# Editing a minibinder against a Nif11 domain-containing protein

The target was a Nif11 domain-containing protein from Bacteroidia, possibly a single domain of it, and the binder was a 92-residue minibinder.

Target sequence: MSIKNAMTFISKVDSDKLLRTECYKCKTKQELLAFLQTQLMLFTEEEFEEAINIMLFKCQSYEDADKIKQVEAWFTLFH

Starting binder: GRRNKFIKRLIKELSNAMPELLSEVAESNLSEREIKRLFRSAFVDAIYRVRKSLDDDDDDDDDEFSEDEIIILVLIYGEFLSLFRSRVRRLR

Computed backbone of the complex, before any changes:
């Protein structure tokens, strides 16, 4: 578990179609986190929040920030 | 240097934005999560505005923050968020 794992996930879910497809198969946050554990990308919700903040601070354009906010919104939809 | 100028401008921007943020919270029934997101949005906007205001023609490359600069940003974020939340509580 780590903030680095959360940052890796946020970057890869945008760029890695295979990862994204597996993530979309998950119906609950628990299923998603269990899958991410098998991929050595496990994080806590607090680590996810901090990762989102750091990545938003680093953005150089509103377009890049919007991609990060879309991942955050998607993750928040899980039960 | 340029880092110090950026940090000073960011702190000034955040201090100047605080009264308007507090007014917006006072005029609405935002949850704690919404209040935090409101502040984060203002913080990110302040970063962007200060970066644009300091973007001179003598800077040939832009401008990823170094790891040290990220640490400083996280610390500033934490301090101002704490201040903002404290002032929000006093509005109650």
């Amino acid at each position: 578990m780590s903030i680095k794992n959360a940052m890796t996930f946020i970057s890869k879910v945008d760029s890695d179609k295979l990862l994204r497809t597996e993530c979309y198969k998950c119906k609950t946050k628990q299923e998603l986190l269990a899958f991410l554990q098998t991929q050595l990308m496990l994080f806590t919700e607090e680590e996810f929040e901090e990762a989102i903040n750091i990545m938003l601070f680093k953005c150089q354009s509103y377009e890049d920030a919007d991609k990060i906010k879309q991942v955050e919104a998607w993750f928040t939809l899980f039960h | 240097g340029r880092r110090n100028k950026f940090i000073k401008r960011l702190i000034k921007e955040l201090s100047n934005a605080m009264p308007e943020l507090l007014s917006e919270v006072a005029e609405s029934n935002l949850s704690e999560r919404e209040i935090k997101r409101l502040f984060r949005s203002a913080f990110v906007d302040a970063i962007y505005r200060v970066r644009k205001s300091l973007d001179d023609d003598d800077d040939d490359d832009d401008d990823e923050f170094s790891e040290d600069e990220i640490i400083i940003l996280v610390l500033i974020y934490g301090e101002f968020l704490s201040l903002f939340r404290s002032r929000v509580r006093r509005l109650r």

The site was mostly helical. The target's Ile54, Leu56 and Phe57 offered a hydrophobic surface, with polar partners in Glu49, Asn53 and Glu72, and a short loop ran from Cys59 through Ser61 toward Tyr62. The binder met this site with helix 2, helix 3 and the acidic loop between them.

All structures and all gains or losses in binding were computed predictions, never checked by experiment. Each variant was compared with the parent sequence, the best design up to that point, and every edit was made in the binder.

## Arg37→Leu, Arg40→Pro, Ile47→Met

These helix 2 edits were predicted to be severely damaging. In the parent sequence, both arginines formed salt bridges with the target's Glu72, Arg40 also hydrogen-bonded to its Asn53, and Ile47 rested against its Phe57. The variant could not be placed reliably. Lost positive charge and a helix-disrupting proline were both plausible causes.

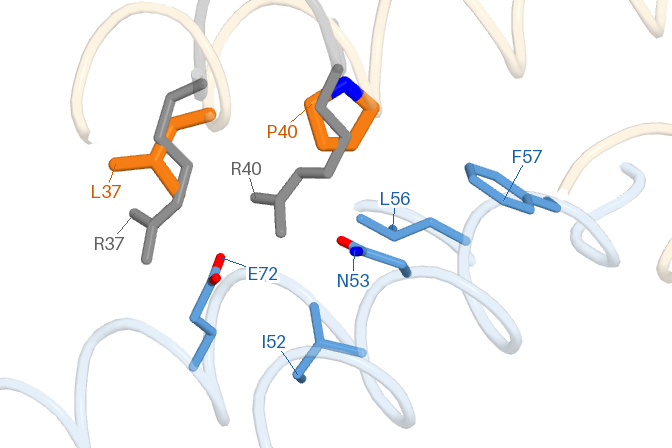
Arg40→Pro and Arg37→Leu overlaid on the parent pose near target Asn53, Leu56 and Glu72, with old side chains gray, new ones orange and target residues blue. Only one of the repeated predictions is pictured each time, with dashes for its possible hydrogen bonds; the discussion ignores those that don't recur across predictions.

## Arg40→Phe, Arg51→Pro, Phe65→Arg

With these edits, the modelled interface deteriorated sharply, leaving the binder's position uncertain. Phenylalanine could not reproduce the polar bonds of Arg40. Proline may have distorted helix 2 where Arg51 had met the target's Gln60, while loop residue Phe65, formerly against the target's Phe57, traded a ring for a charge.

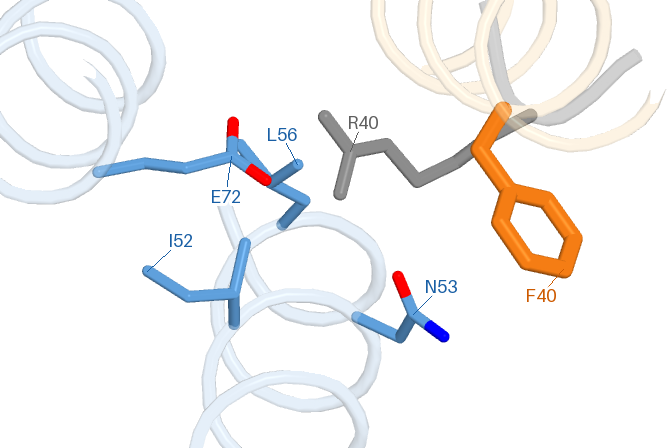
Arg40→Phe overlaid on the parent pose beside target Asn53, Leu56 and Glu72.

## Lys36→Leu, Asp62→Asn, Asp63→Gln

This combination was expected to hurt badly. Leucine removed the helix 2 charge that had paired with the target's Glu49. In the binder's loop, Asp63 had made a backbone hydrogen bond to the target's Gln60, which Asp62 only grazed. No dependable complex emerged, so the lost salt bridge was just one candidate explanation.

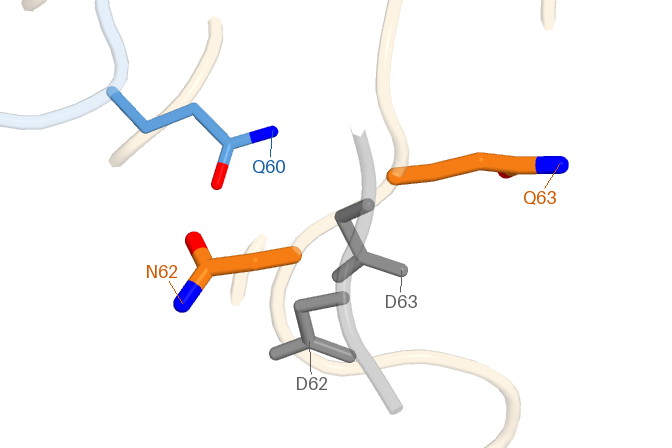
Asp63→Gln and Asp62→Asn beside target Gln60.

## Phe43→Leu, Asp45→Glu, Tyr48→Trp

Together, these helix 2 edits were predicted to be neutral. Leu43 preserved contact with the target's Phe57, and Glu45 stayed at the fringe of its Tyr62. Where Tyr48 had leaned on Tyr62, the larger tryptophan also reached the target's Cys59, Ser61 and Ala65, hydrogen-bonding to the Cys59 backbone. The broader contact brought no net gain, and the edits were not kept.

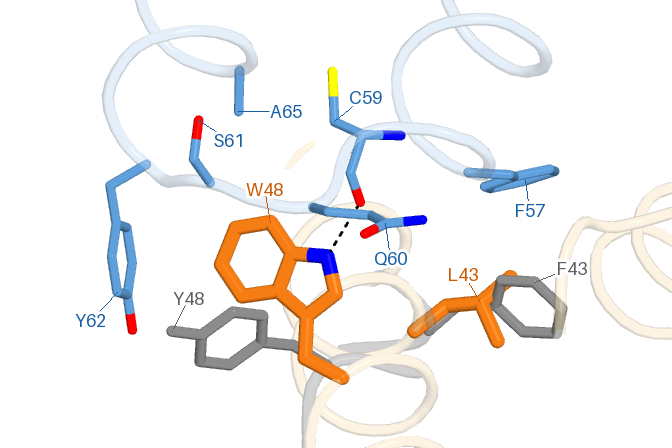
Tyr48→Trp and Phe43→Leu with target Phe57, Cys59, Ser61, Tyr62 and Ala65.

## Arg40→Tyr, Glu64→Gln, Phe65→Trp

This variant was predicted to be strongly deleterious, and its binding geometry was unresolved. Tyrosine could offer a hydrogen bond but could not replace the salt bridge from Arg40 to the target's Glu72. In the binder's loop, Glu64 had contributed little contact, whereas a bulkier Trp65 might have fitted poorly beside the target's Phe57.

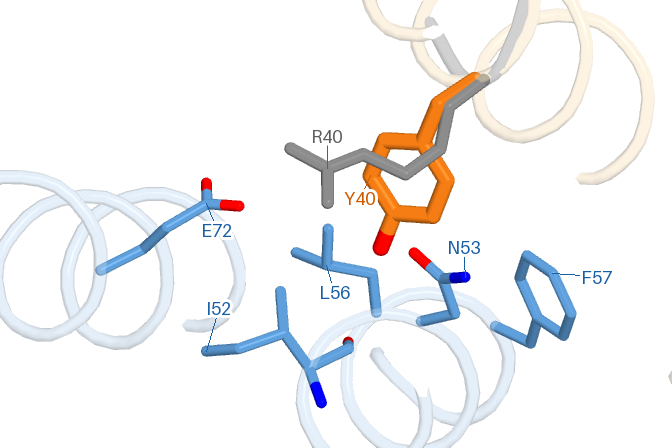
Arg40→Tyr superimposed on the parent pose near target Asn53, Phe57 and Glu72.

## Arg40→Asn, Tyr48→Phe, Glu64→Leu

These edits were expected to do substantial harm, and they yielded no trustworthy arrangement of the chains. Asparagine kept position 40 polar but lacked the reach and charge that suited the target's Glu72. The binder also lost a hydroxyl near the target's Tyr62 and a charge in its own loop, so the blame could not be apportioned.

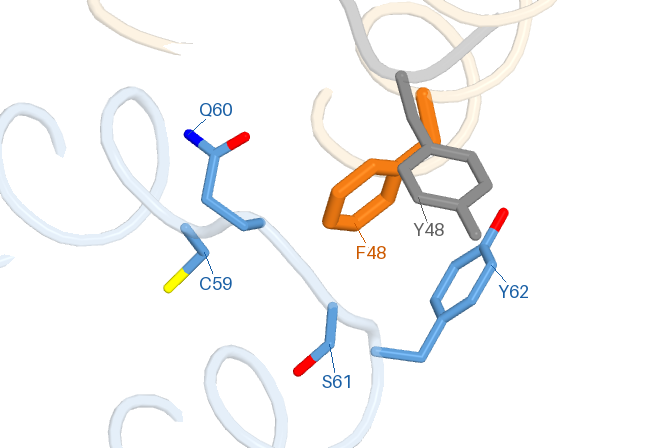
Tyr48→Phe beside target Cys59, Gln60, Ser61 and Tyr62.

## Lys36→Arg, Phe43→Gly, Phe65→Asn

The modelled interface deteriorated greatly under these edits, and the new contacts could not be established. Arginine conserved the charge facing the target's Glu49, but both phenylalanines had lain against its Phe57. Removing their rings probably stripped away hydrophobic cover, and glycine may also have loosened helix 2.

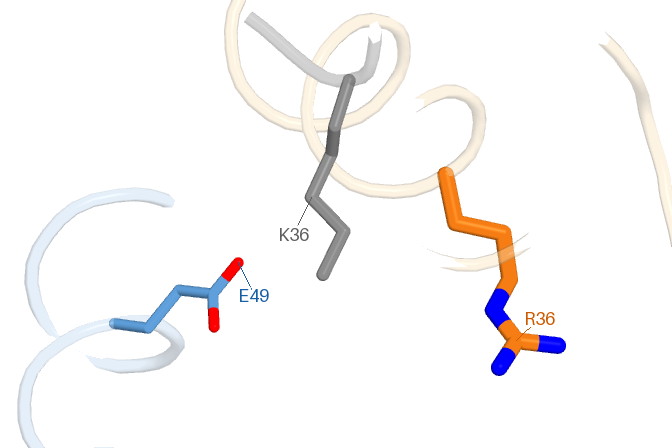
Lys36→Arg overlaid on the parent pose next to target Glu49.

## Arg40→Met, Ile47→Met, Val74→Thr

This set was predicted to be highly damaging, with no credible docking. Methionine offered much of arginine's length without its ability to pair with the target's Glu72. The other edits altered Ile47, against the target's Phe57, and added polarity at Val74, on the interface's edge in helix 3. Lost Arg40 chemistry was again a suspect.

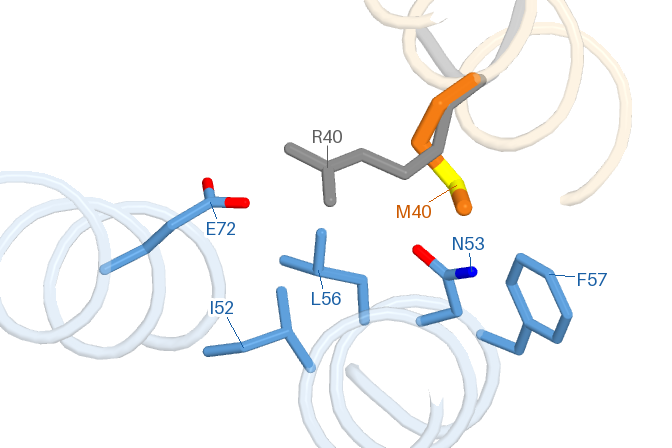
Arg40→Met set on the parent pose near target Asn53, Leu56 and Glu72.

## Glu20→Ser, Lys36→Arg, Tyr77→His

These edits were predicted to be beneficial, and all three entered the parent sequence. Arg36 kept the salt bridge to the target's Glu49 and also lay closely against that residue, perhaps helped by its broad guanidinium group. In helix 3, His77 met the target's Phe57 as tyrosine had, using a smaller ring. Position 20, in helix 1, had no consistent target contact before or after.

Elsewhere, the binder's Arg37 settled against the target's Glu72 and hydrogen-bonded to its Thr76, while Arg40 fitted against its Asn53. Those same gains had appeared in the neutral variant, so they seemed insufficient to explain the benefit.

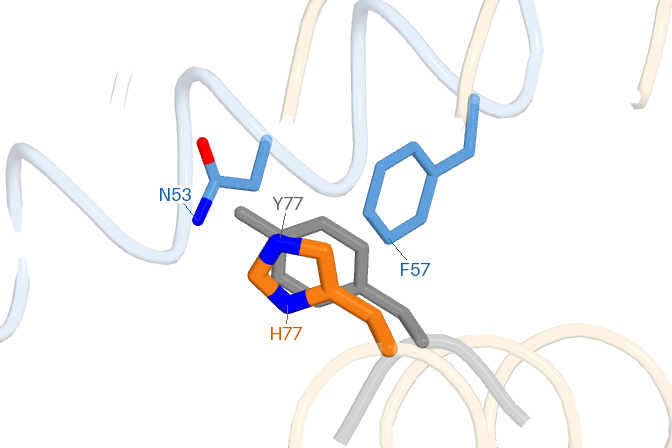
Tyr77→His beside target Asn53 and Phe57.

## Ile47→Val, Asp62→Arg, Glu64→Met

Relative to the new parent sequence, these edits were expected to hurt. The loop engaged the target's Gln60 more closely, through a backbone hydrogen bond from Arg62 and contact from Met64. However, the shorter Val47 no longer reached the target's Phe57, suggesting that lost hydrophobic contact outweighed the gains in the loop.

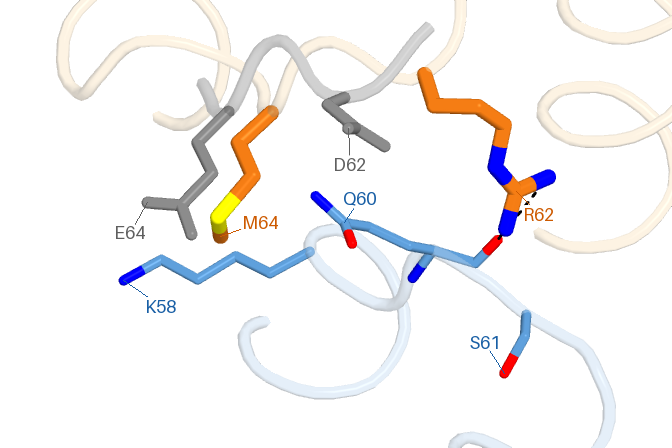
Asp62→Arg and Glu64→Met near target Lys58, Gln60 and Ser61.

## Arg33→Tyr, Glu64→Ser, Val74→Glu

This variant was predicted to be severely deleterious. Val74 had rested against the target's Ile54, whereas glutamate lay against its Phe57 and near its Glu50, probably incurring both repulsion and a cost for burying charge. Tyr33 in helix 2 gained a hydrogen bond to the target's Glu72, but the binder's Arg37 and Asp63 lost their polar bonds across the interface. Ser64 remained peripheral.

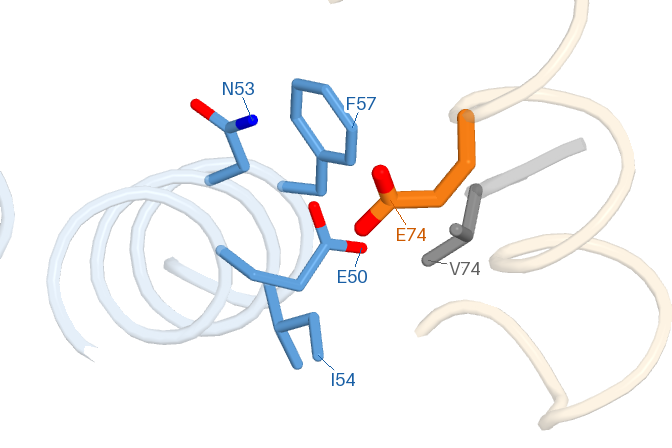
Val74→Glu among target Glu50, Asn53, Ile54 and Phe57.

## Arg37→Glu, Asp62→Glu, Phe65→Leu

The modelled interface deteriorated with this combination. Reversing the charge at position 37 replaced bonds to the target's Glu72 and Thr76 with a carboxylate close to Glu72, a likely source of repulsion. The loop edits changed little: Glu62 lost a faint contact with the target's Gln60, and Leu65, like the parent's phenylalanine, only skimmed the target.

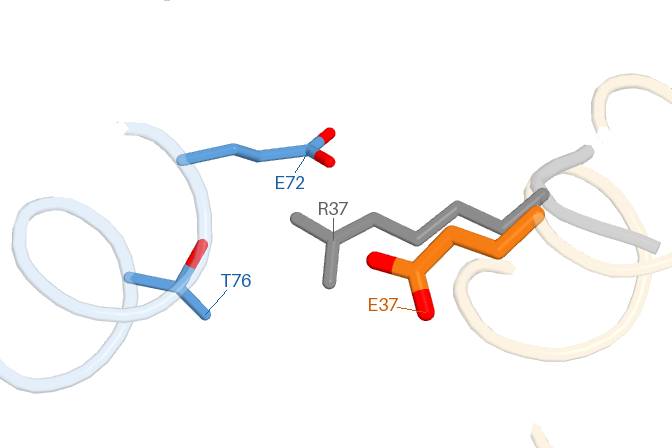
Arg37→Glu beside target Glu72 and Thr76.

## Phe43→Asn, Ile70→Glu, His77→Gly

These edits were expected to hurt greatly, and the binder found no convincing placement. Phe43 and His77 had both touched the target's Phe57, while Ile70 in helix 3 had contacted its Ile54 and Lys58. An amide, an acid and a glycine probably left too little nonpolar surface to match that patch.

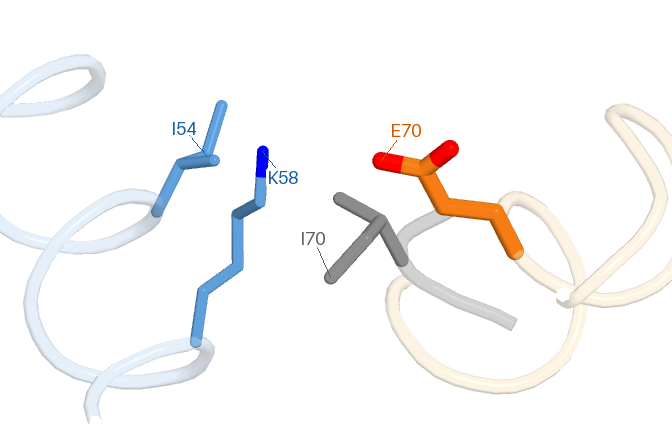
Ile70→Glu overlaid on the parent pose near target Ile54 and Lys58.

## Arg33→Glu, Phe43→Ile, Asp62→Gln

This trio was predicted to be very damaging, leaving no reliable complex to inspect. Arg33 and Asp62 had made only glancing contacts, although Glu33 added negative charge toward an acidic target surface. Leucine at position 43 had been tolerated in an earlier combination, so any problem with isoleucine beside the target's Phe57 may have come from its branching near the backbone.

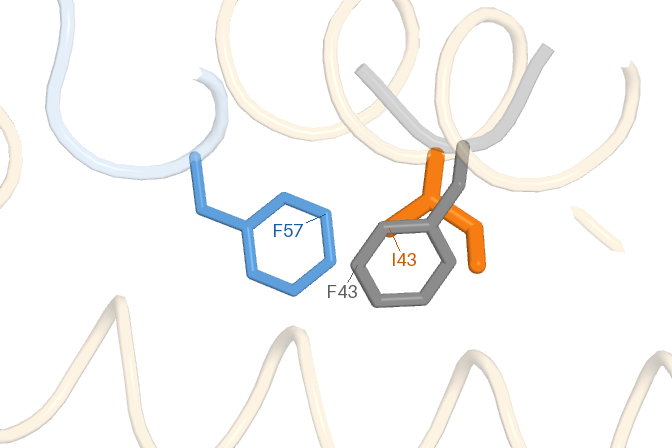
Phe43→Ile superimposed on the parent pose beside target Phe57.

## Phe43→Glu, Ile70→Gln, His77→Met

Here the modelled interface deteriorated drastically, and the binder's orientation was undetermined. Glutamate put a charge where Phe43 had met the target's Phe57, and glutamine put an amide where Ile70 had met its Ile54. Both seemed poor matches for hydrophobic partners, and the effect of Met77 could not be separated from theirs.

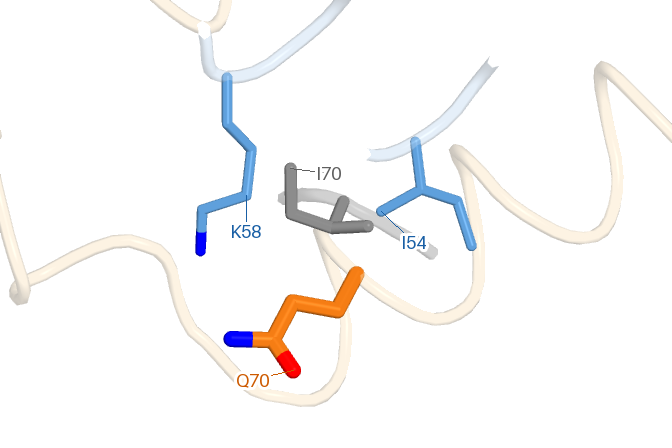
Ile70→Gln next to target Ile54 and Lys58.

## Arg40→Trp, Phe43→Tyr, His77→Trp

These aromatic edits were predicted to be highly deleterious, with no well-defined bound state. Trp40 gave up the salt bridge to the target's Glu72, while larger side chains at 43 and 77 may have crowded its Phe57. Adding aromatic surface was no guarantee of a better fit.

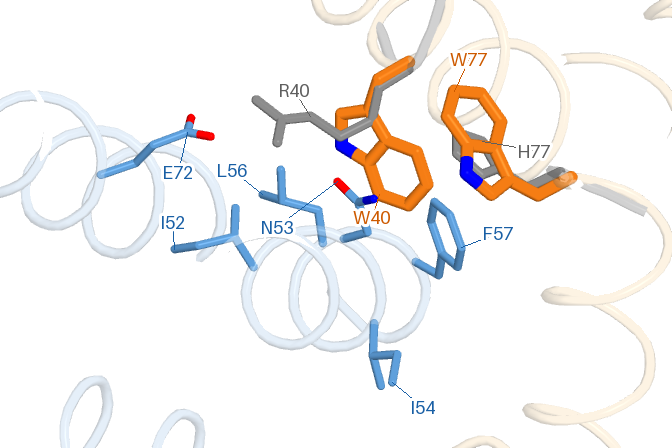
Arg40→Trp and His77→Trp overlaid on the parent pose near target Asn53, Phe57 and Glu72.

## Leu30→Ala, Ser41→Asp, Asp63→Arg

This variant was predicted to be advantageous and became the parent sequence. Ser41 in helix 2 had lacked a regular partner, but aspartate formed a salt bridge with the target's Lys69. Arg63 retained the backbone hydrogen bond to the target's Gln60 despite the charge reversal, and loop position 30 stayed out of the interface.

The new charge pair was a plausible contributor, though it was not tested alone. The gain came even as the binder's Arg37 lost its contacts with the target's Glu72 and Thr76, suggesting that those were dispensable.

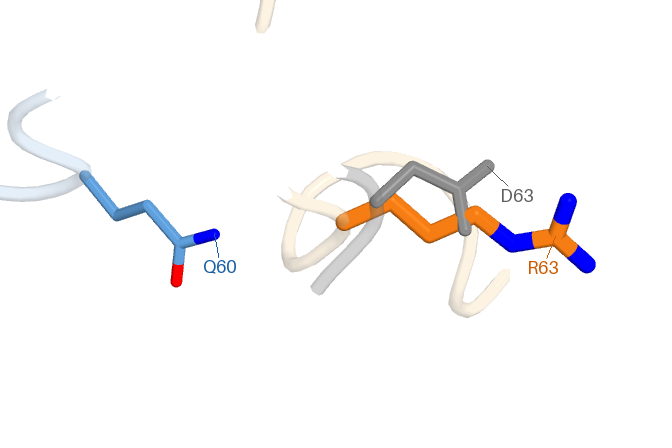
Asp63→Arg beside target Gln60.

## Phe43→Leu, Asp45→Asn, His77→Tyr

These edits were expected to hurt and were not carried forward. Leu43 and Tyr77 both maintained contact with the target's Phe57, but the binder's Val74 lost it, and Asn45 gave up a light touch on the target's Tyr62. A subtly poorer fit around Phe57 was possible, although the contacts did not clearly explain the result.

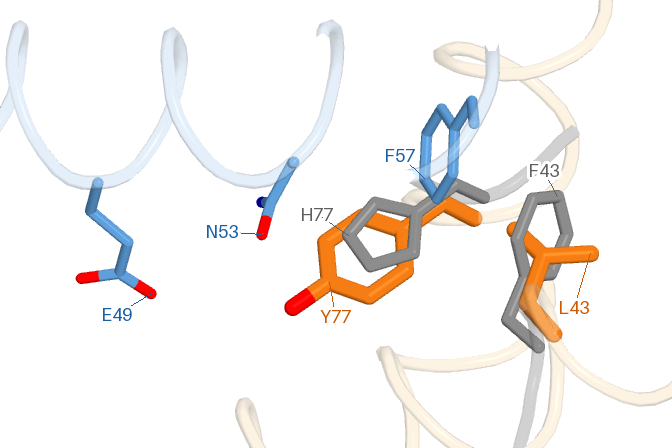
His77→Tyr and Phe43→Leu near target Glu49, Asn53 and Phe57.

## Ile47→Leu, Tyr48→Met, Asp62→Leu

The modelled interface improved with these edits, and all were kept. Leu47 preserved the contact with the target's Phe57 that valine had lost. Tyr48 had by now been touching the target's Cys59 and Tyr62, and methionine extended this to Gln60 and Ser61, perhaps because its flexible chain could follow the loop. Tryptophan had also spread widely in a neutral variant, so coverage alone was an incomplete explanation.

Leu62 gave up a backbone hydrogen bond that Asp62 had made to the target's Gln60 in this parent, while the binder's Arg51 regained contact with that glutamine.

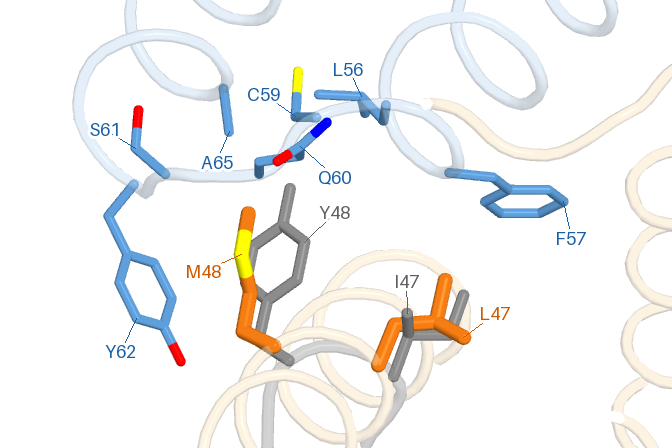
Tyr48→Met and Ile47→Leu with target Phe57, Cys59, Gln60, Ser61 and Tyr62.

## The final design

That last variant was the best overall, and its predicted interface was confidently modelled and far better than the starting one. It carried Glu20→Ser, Leu30→Ala, Lys36→Arg, Ser41→Asp, Ile47→Leu, Tyr48→Met, Asp62→Leu, Asp63→Arg and Tyr77→His.

Final binder: GRRNKFIKRLIKELSNAMPSLLSEVAESNASEREIRRLFRDAFVDALMRVRKSLDDDDDDDLREFSEDEIIILVLIHGEFLSLFRSRVRRLR

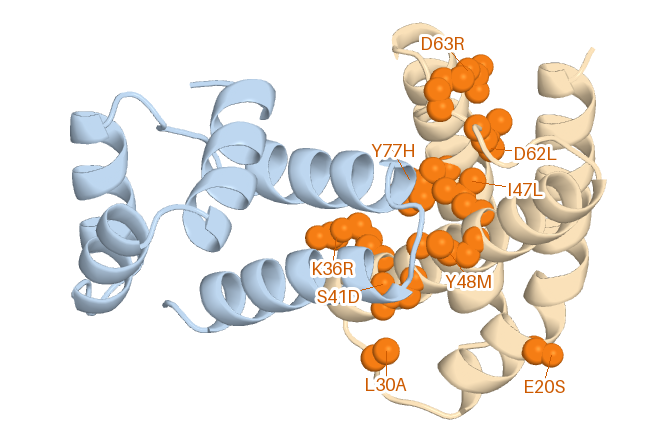
The whole final complex, with the target pale blue, the binder pale orange and side chains that differ from the start as orange spheres.

## What this target wanted from a binder

The predictions favored a close-fitting, largely hydrophobic cradle for the target's Phe57, built from the binder's Phe43, Val44 and Leu47 in helix 2 and Leu73, Val74 and His77 in helix 3. Nearby, nonpolar Ile70 met the target's Lys58, flexible Met48 lay along its Cys59 to Tyr62 segment, and Arg51 touched its Gln60.

Around this core, they favored complementary charges on helix 2. The binder's Arg33, Arg36 and Arg40 paired with the target's Glu45, Glu49 and Glu72, respectively, while Asp41 paired with its Lys69 and Asp45 hydrogen-bonded to its Tyr62. Arg40, which also engaged the target's Asn53 and Leu56, looked especially worth keeping, since every variant that replaced it fared far worse.

The predictions disfavored variants with acids at binder positions 37 or 74, polar replacements at 43 or 70, a shortened side chain at 47, or proline or glycine in the contacting helices. Loop positions 62 and 63 appeared more permissive. Because the edits always came in groups, each of these preferences remained an inference from combinations.